The target is a LytTR family DNA-binding domain-containing protein from Bacillales, possibly just one domain of it.

Target sequence: MTVKTEDKTLFINPEDIDYIEGAEGKVNIHFNNESFKADYTLNELEEKLKVYGFYRCHRSYIINLQKVTEMITWSKNSYSIKIDGLENTFVPLSRNRVKEIQGYFNSHTVQFTEN

Starting nanobody, numbered sequentially along the chain: QVQLQESGGGLVQAGSSLRLACAATGSNFNIVTMGWYRQAPGKQRGMVAIIWGTGKITYADSVKGRFTISRDNAKNTVYLQMNSLKPEDTATYYCHARVATSGPGVIRISGYWGQGTQVTVSS

The predicted pose of the binder on its target:
């Protein structure tokens, strides 16, 4: 996958991306414990990465579903996503997205009933 | 606590087809995601195909249109139908399962790997 920055075009394997963060009009792609400012909006990256198993979990965040390790409920309106290898990072999860993301990780699988 | 057993690998000529299977067994688990990854010599393990809990499917670009993932939930088995095989598809193919466990205010997602099955595609 090709990503445009202010300075140049980078080749990034989507599987290496941990999450994407938007703040103060800037979009940062986080991978390999580093971050790069990208010349894209979150909406553009959401669309580009949708086919690679990425999810817009918050108005300011896109996560790599392949790397999710925990979904944490702190309170009625406070939820977090943990990502593999990122011990000190808590990505916010919007309340209105909780049911949808749970579908990716809470299978509606029929119980195993082999008797 | 989940064991994954792959089968169906082998040596084939380019243009051939293979079907991999992966059966999940164990206790006290809720499998939410199953998929296939592959690793060629000297390369990092990469995603091939994932079936998410929703039934949505993610494919690597390099296999779209040639590979098809499917799942039999009654058997906890995932399959990978590999058509139009190329030498570049030569790799060890690993089954991967994600298992959700619930605790107070938390859902934890753990991954389990199979031992791998070799697919070799000669020209």
């Amino acid at each position: 996958m090709t990503v445009k920055t202010e300075d140049k075009t980078l080749f990034i394997n989507p599987e290496d991306i941990d999450y994407i963060e938007g703040a103060e009009g800037k979009v940062n792609i986080h991978f390999n414990n580093e971050s790069f400012k990208a010349d894209y909006t979150l909406n553009e990256l959401e669309e580009k990465l949708k086919v690679y198993g990425f999810y817009r979990c918050h108005r300011s965040y896109i996560i790599n579903l392949q790397k999710v390790t925990e979904m944490i409920t702190w309170s009625k309106n406070s939820y977090s996503i943990k990502i593999d290898g990122l011990e000190n990072t808590f990505v916010p999860l919007s309340r209105n997205r909780v049911k949808e993301i749970q579908g990716y990780f809470n299978s509606h699988t029929v119980q195993f009933t082999e008797n | 606590q989940v064991q994954l057993q792959e089968s169906g690998g082998g040596l084939v000529q380019a243009g051939s087809s293979l079907r991999l299977a992966c059966a999940a067994t164990g206790s006290n688990f809720n499998i939410v995601t199953m998929g296939w990854y592959r690793q060629a010599p000297g390369k990092q393990r990469g995603m091939v195909a994932i079936i998410w809990g929703t039934g949505k499917i993610t494919y690597a670009d390099s296999v779209k249109g040639r590979f098809t993932i499917s799942r039999d939930n009654a058997k906890n088995t995932v399959y990978l139908q590999m058509n139009s095989l190329k030498p570049e598809d030569t790799a060890t193919y690993y089954c991967h399962a994600r298992v959700a466990t619930s605790g107070p205010g938390v859902i934890r997602i753990s991954g389990y790997w199979g031992q791998g099955t070799q697919v070799t595609v000669s020209s």

Every structure and binding effect described here is predicted by computation rather than measured.

What happens when G53N adds a side chain in the binder's CDR2? The variant is predicted to bind better. The glycine made a backbone hydrogen bond with target Y104, and the asparagine also bonds to that backbone. Elsewhere, binder N30 gains a hydrogen bond to the backbone of target F105, and binder K56 trades its bond to Y104 for one to the backbone of target K50. The benefit may come from these surrounding adjustments. This variant becomes the parent sequence, the best so far and the basis for further swaps.

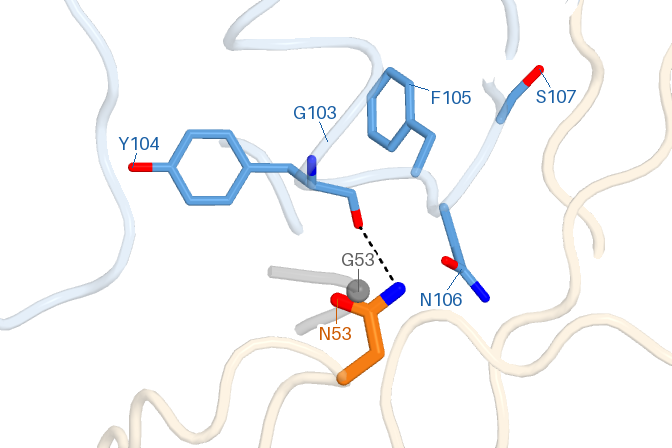
G53N near target residues G103 to S107, with the old side chain in gray, the new one in orange and the target's residues in blue. These views use one predicted model apiece and draw its polar contacts as dashes; the text goes by what most predictions agree on, which may be fewer bonds.

How does the binder take T33G in CDR1 with I109M in CDR3? It is predicted to bind far worse, and neither swap is kept. T33 only grazed target Q66, and glycine has no steady contact. M109 retains the isoleucine's contacts with target V68, T69 and F105. However, binder R98 loses its hold on target L65 and Q66, and binder N53 shifts its hydrogen bond from target Y104 to G103. Both new residues are more flexible and might loosen the site, but their effects cannot be separated.

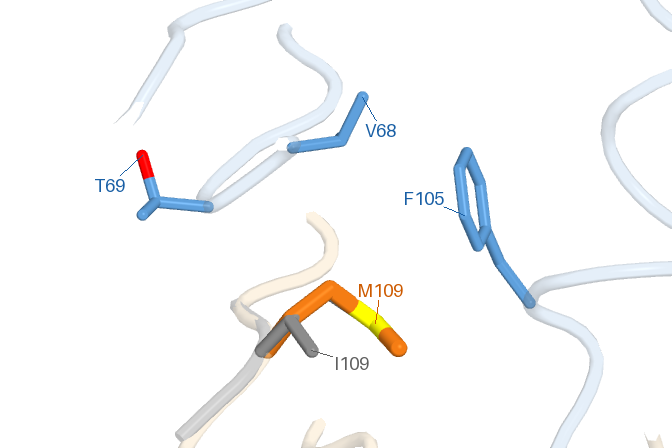
I109M with target V68, T69 and F105.

What about W52F, a smaller aromatic ring in CDR2? Predicted binding is about the same, so the parent sequence stands. The tryptophan lies against target L65 and Q66, the phenylalanine against target G53 and L65. Either ring seems able to cover this patch.

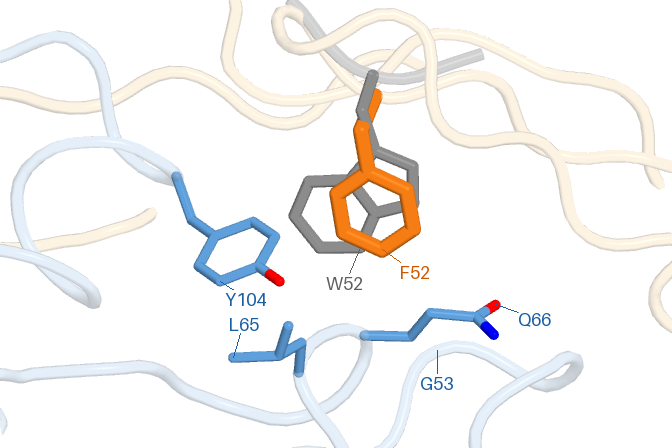
W52F with target G53, L65, Q66 and Y104.

What follows from T58H in CDR2 with R98L in CDR3? This variant is predicted to bind far worse and is set aside. H58 keeps the threonine's contact with target Y52 and adds a hydrogen bond to the backbone of target V51. L98 still touches target Q66, but cannot make the arginine's hydrogen bonds to Q66 and the backbone of L65 and V68. The binder also shifts on the target. Losing that polar anchor is a plausible cause, though the bulkier histidine may contribute.

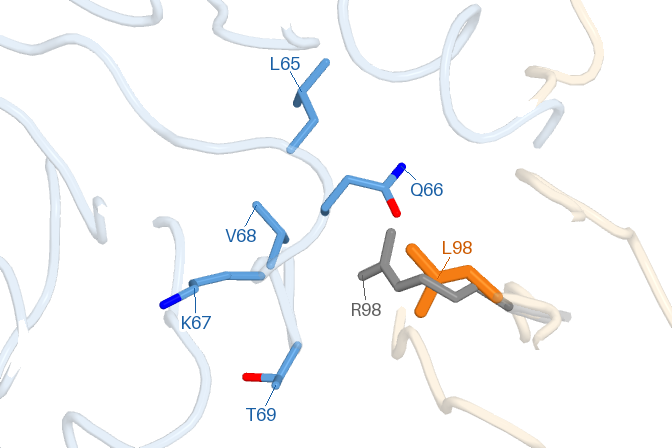
R98L with target residues L65 to T69.

And if A100V and V106I enlarge two hydrophobic side chains in CDR3? The prediction is worse binding, so both are dropped. V100 rests against target F105, which alanine only brushed, and I106 reaches target I72 as well as E70. Meanwhile, binder N30 and N53 lose their hydrogen bonds to the backbone of target F105 and Y104. The added bulk may cost more in displaced bonds than it earns in contact.

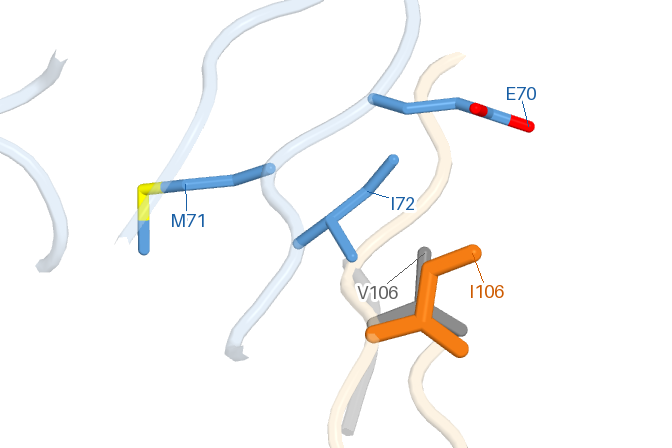
V106I with target E70, M71 and I72.

What does W52Q do in CDR2? It is predicted to bind worse, and tryptophan stays. Where the ring pressed against target L65 and Q66, glutamine merely skims them, along with target G53 and Y104. Since phenylalanine was tolerated, the patch appears to favor a broad, nonpolar surface.

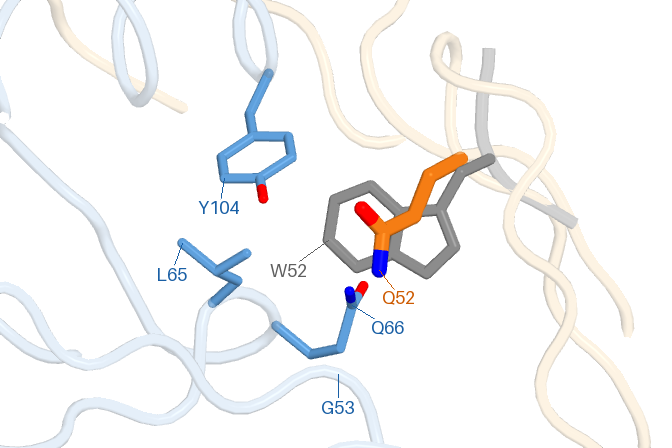
W52Q with target G53, L65, Q66 and Y104.

How do I50T and K56M fare together in CDR2? The pair is predicted to bind better and enters the parent sequence. Isoleucine simply touched target Q66, whereas threonine hydrogen-bonds to it. Methionine gives up the lysine's bond to the backbone of target K50 and settles against target Y104. Each seems well matched, a hydroxyl to an amide and a nonpolar chain to a ring, but neither is tested alone.

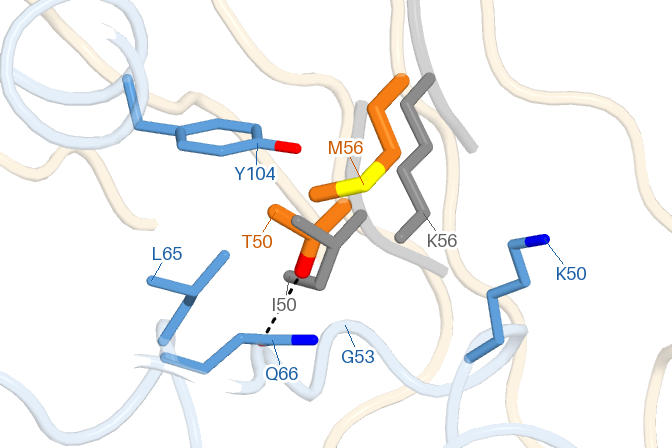
K56M and I50T with target K50, G53, L65, Q66 and Y104.

What comes of T33S in CDR1 with N53G in CDR2? Predicted binding hardly changes, and the parent sequence is retained. Neither residue at position 33 has a steady target contact. N53 now lies against target H108, while glycine only grazes target S107, and binder M56 gains contact with target G53. The asparagine therefore seems less important in this setting than its earlier gain suggested.

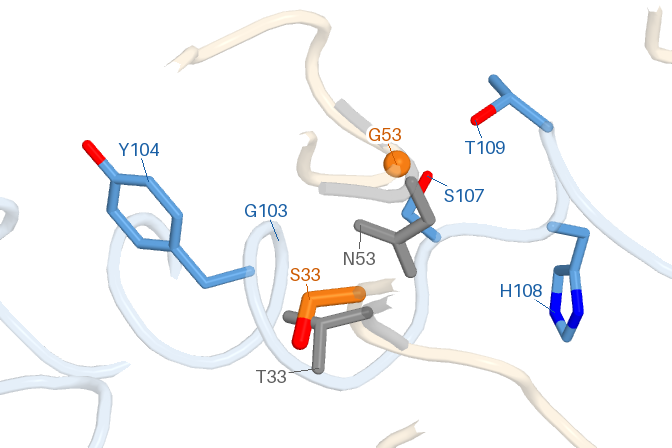
N53G and T33S, with target G103, Y104, S107, H108 and T109.

Does pairing N28S in CDR1 with I109V in CDR3 matter? The variant is predicted to bind about as well as the parent sequence and is not adopted. Position 28 has no steady contact either way. Valine loses target V68 but keeps the contacts with T69 and F105, including the backbone bond to T69. Binder N30 and M56 gain contacts with target N106 and G53 respectively, perhaps offsetting losses at target Q111 and F112.

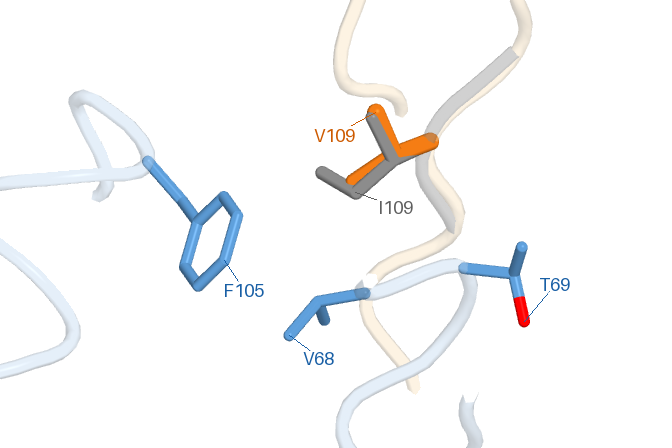
I109V with target V68, T69 and F105.

What is the effect of M56D in CDR2 with V106E in CDR3? Binding is predicted to be far worse, and both are discarded. Aspartate gives up most of the methionine's contact with target Y104. Glutamate still touches target E70, as valine did, but now brings two negative charges together. Contacts with target Q111 and F112 also disappear. Charge repulsion and lost nonpolar contact could each explain the decline.

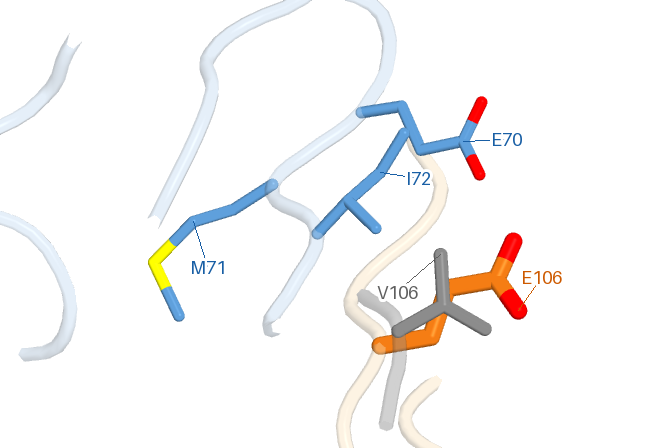
V106E with target E70, M71 and I72.

Where does T58V in CDR2 with I109V in CDR3 lead? This combination is predicted to bind better and becomes the parent sequence. Replacing the threonine's hydroxyl with a methyl lets position 58 touch target Q66 as well as Y52. V109 again loses target V68 while holding T69 and F105. Binder M56 gains target G53, and binder V106 loses target E70. Because I109V brought no gain alongside N28S, T58V is the likelier contributor, although it is not isolated.

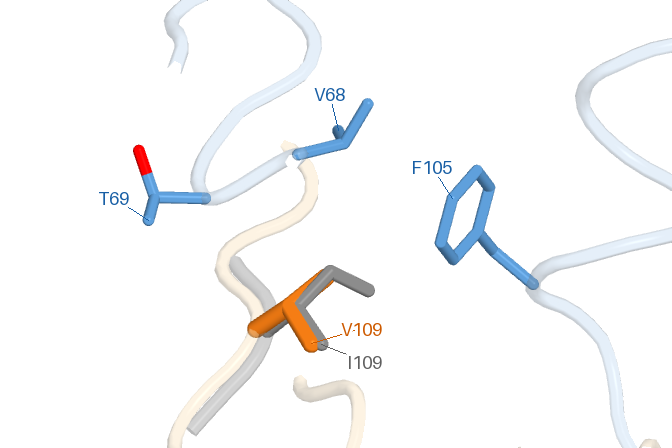
I109V with target V68, T69 and F105.

What of F29Y in CDR1 with Y59L in CDR2? Predicted binding is roughly level, so neither is carried forward. F29 rests on target F112, while tyrosine finds no steady contact. Position 59 only brushes target Y52 with either side chain. Both sites appear peripheral.

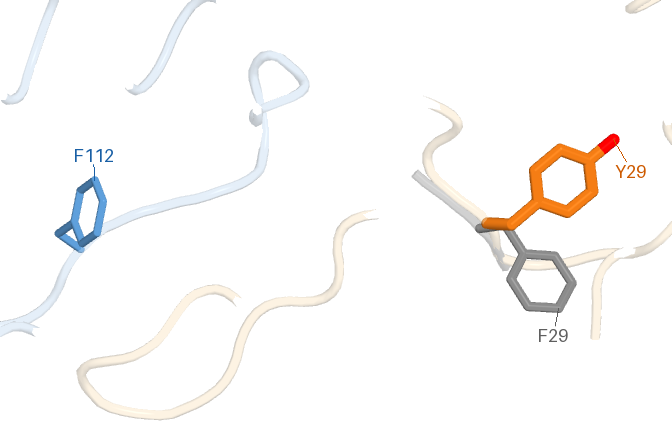
F29Y with target F112.

How does CDR2 respond to N53G with V58G? The variant is predicted to bind far worse and is left behind. Position 53 has only faint contacts before and after, but glycine at 58 abandons target Y52 and Q66. The binder shifts, with T50 losing target Q66 and W52 losing target F105, though V106 regains target E70. As N53G was tolerated earlier, removing the valine is the stronger suspect.

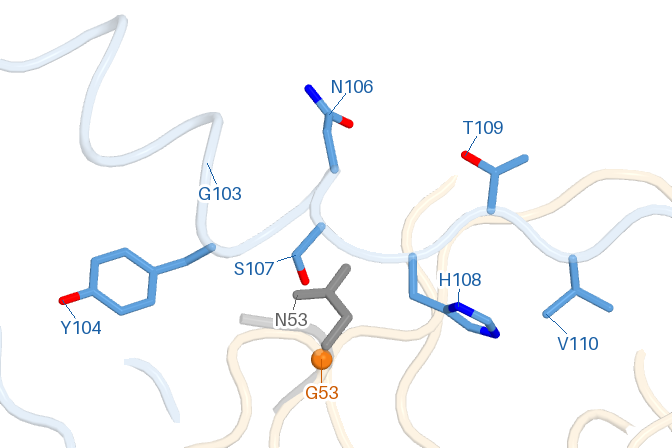
N53G with target G103, Y104 and N106 to V110.

What does F29Y do on its own? Again predicted binding is about the same, and the parent sequence stands. The CDR1 contact with target F112 goes, while binder V106 regains target E70. This supports a minor role for the contact between the two phenylalanines.

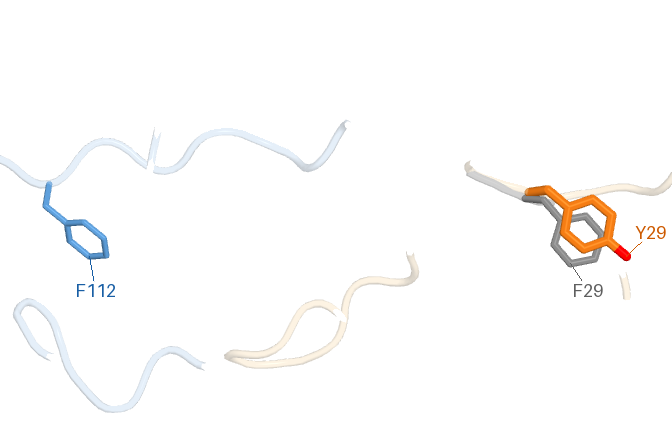
F29Y with target F112.

How much does R108Y in CDR3 change? Very little in predicted binding, so arginine remains. Tyrosine still lies against target E70 but cannot form the arginine's salt bridge. The charge pair seems dispensable, at least when another large side chain maintains the contact.

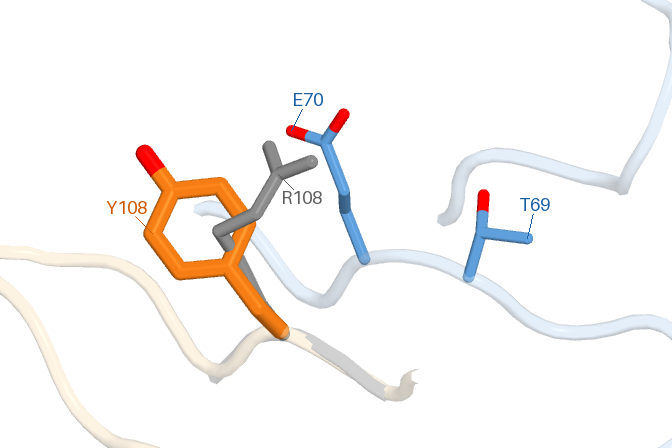
R108Y with target T69 and E70.

What happens with S27Q in CDR1 and G105Q in CDR3? The variant is predicted to bind much as before and is not kept. Position 27 loses a faint contact with target T113. Q105 preserves the glycine's backbone hydrogen bond with target T73, which needs no particular side chain. Binder F29 loses target F112, and binder V106 regains target E70.

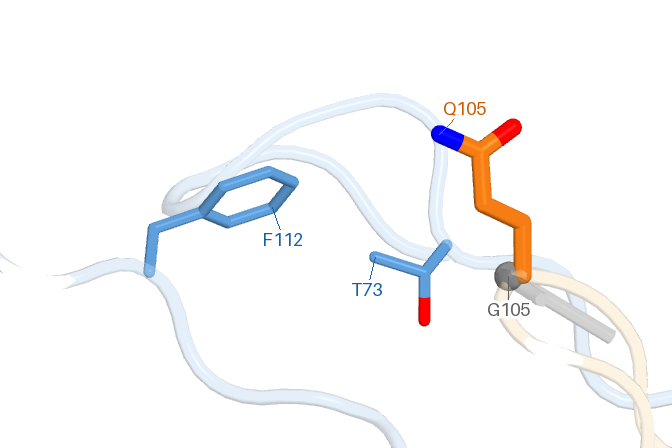
G105Q, with target T73 and F112.

The best design overall carries I50T, G53N, K56M, T58V and I109V. It is predicted to bind far better than the starting nanobody, and its modelled interface is confident.

Final sequence: QVQLQESGGGLVQAGSSLRLACAATGSNFNIVTMGWYRQAPGKQRGMVATIWNTGMIVYADSVKGRFTISRDNAKNTVYLQMNSLKPEDTATYYCHARVATSGPGVIRVSGYWGQGTQVTVSS

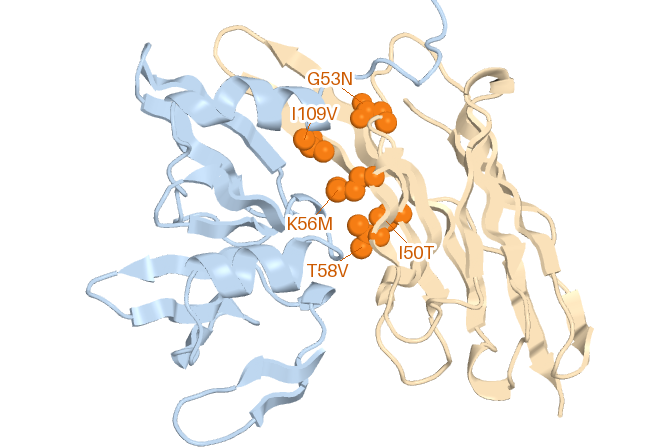
The whole final complex, with the target in pale blue, the binder in pale orange and the side chains that differ from the start as orange spheres.

The predictions favor a binder that surrounds target Q66 and covers the nearby Y52, L65, Y104 and F105. In CDR2, that means a small hydrogen-bonding residue at 50, an aromatic ring at 52, and nonpolar side chains such as methionine at 56 and valine at 58. Asparagine at 53 helps early but seems replaceable later. In CDR3, the models favor arginine at 98 to bond with the target backbone at L65 and V68, and isoleucine or valine at 109 against target F105. Binder positions 105, 107 and 109 pair through their backbones with the target strand at T73, M71 and T69. Framework residues M47 and D61 bond to target E15 and Y52, but their importance is untested.

Binder positions 27, 28, 29, 59, 105 and 108 tolerate the swaps tried. The predictions argue against glutamine at 52 and, less certainly because the swaps came in pairs, against glycine at 58, leucine at 98, acidic residues at 56 and 106, extra bulk at 100 and 106 together, and glycine at 33 combined with methionine at 109.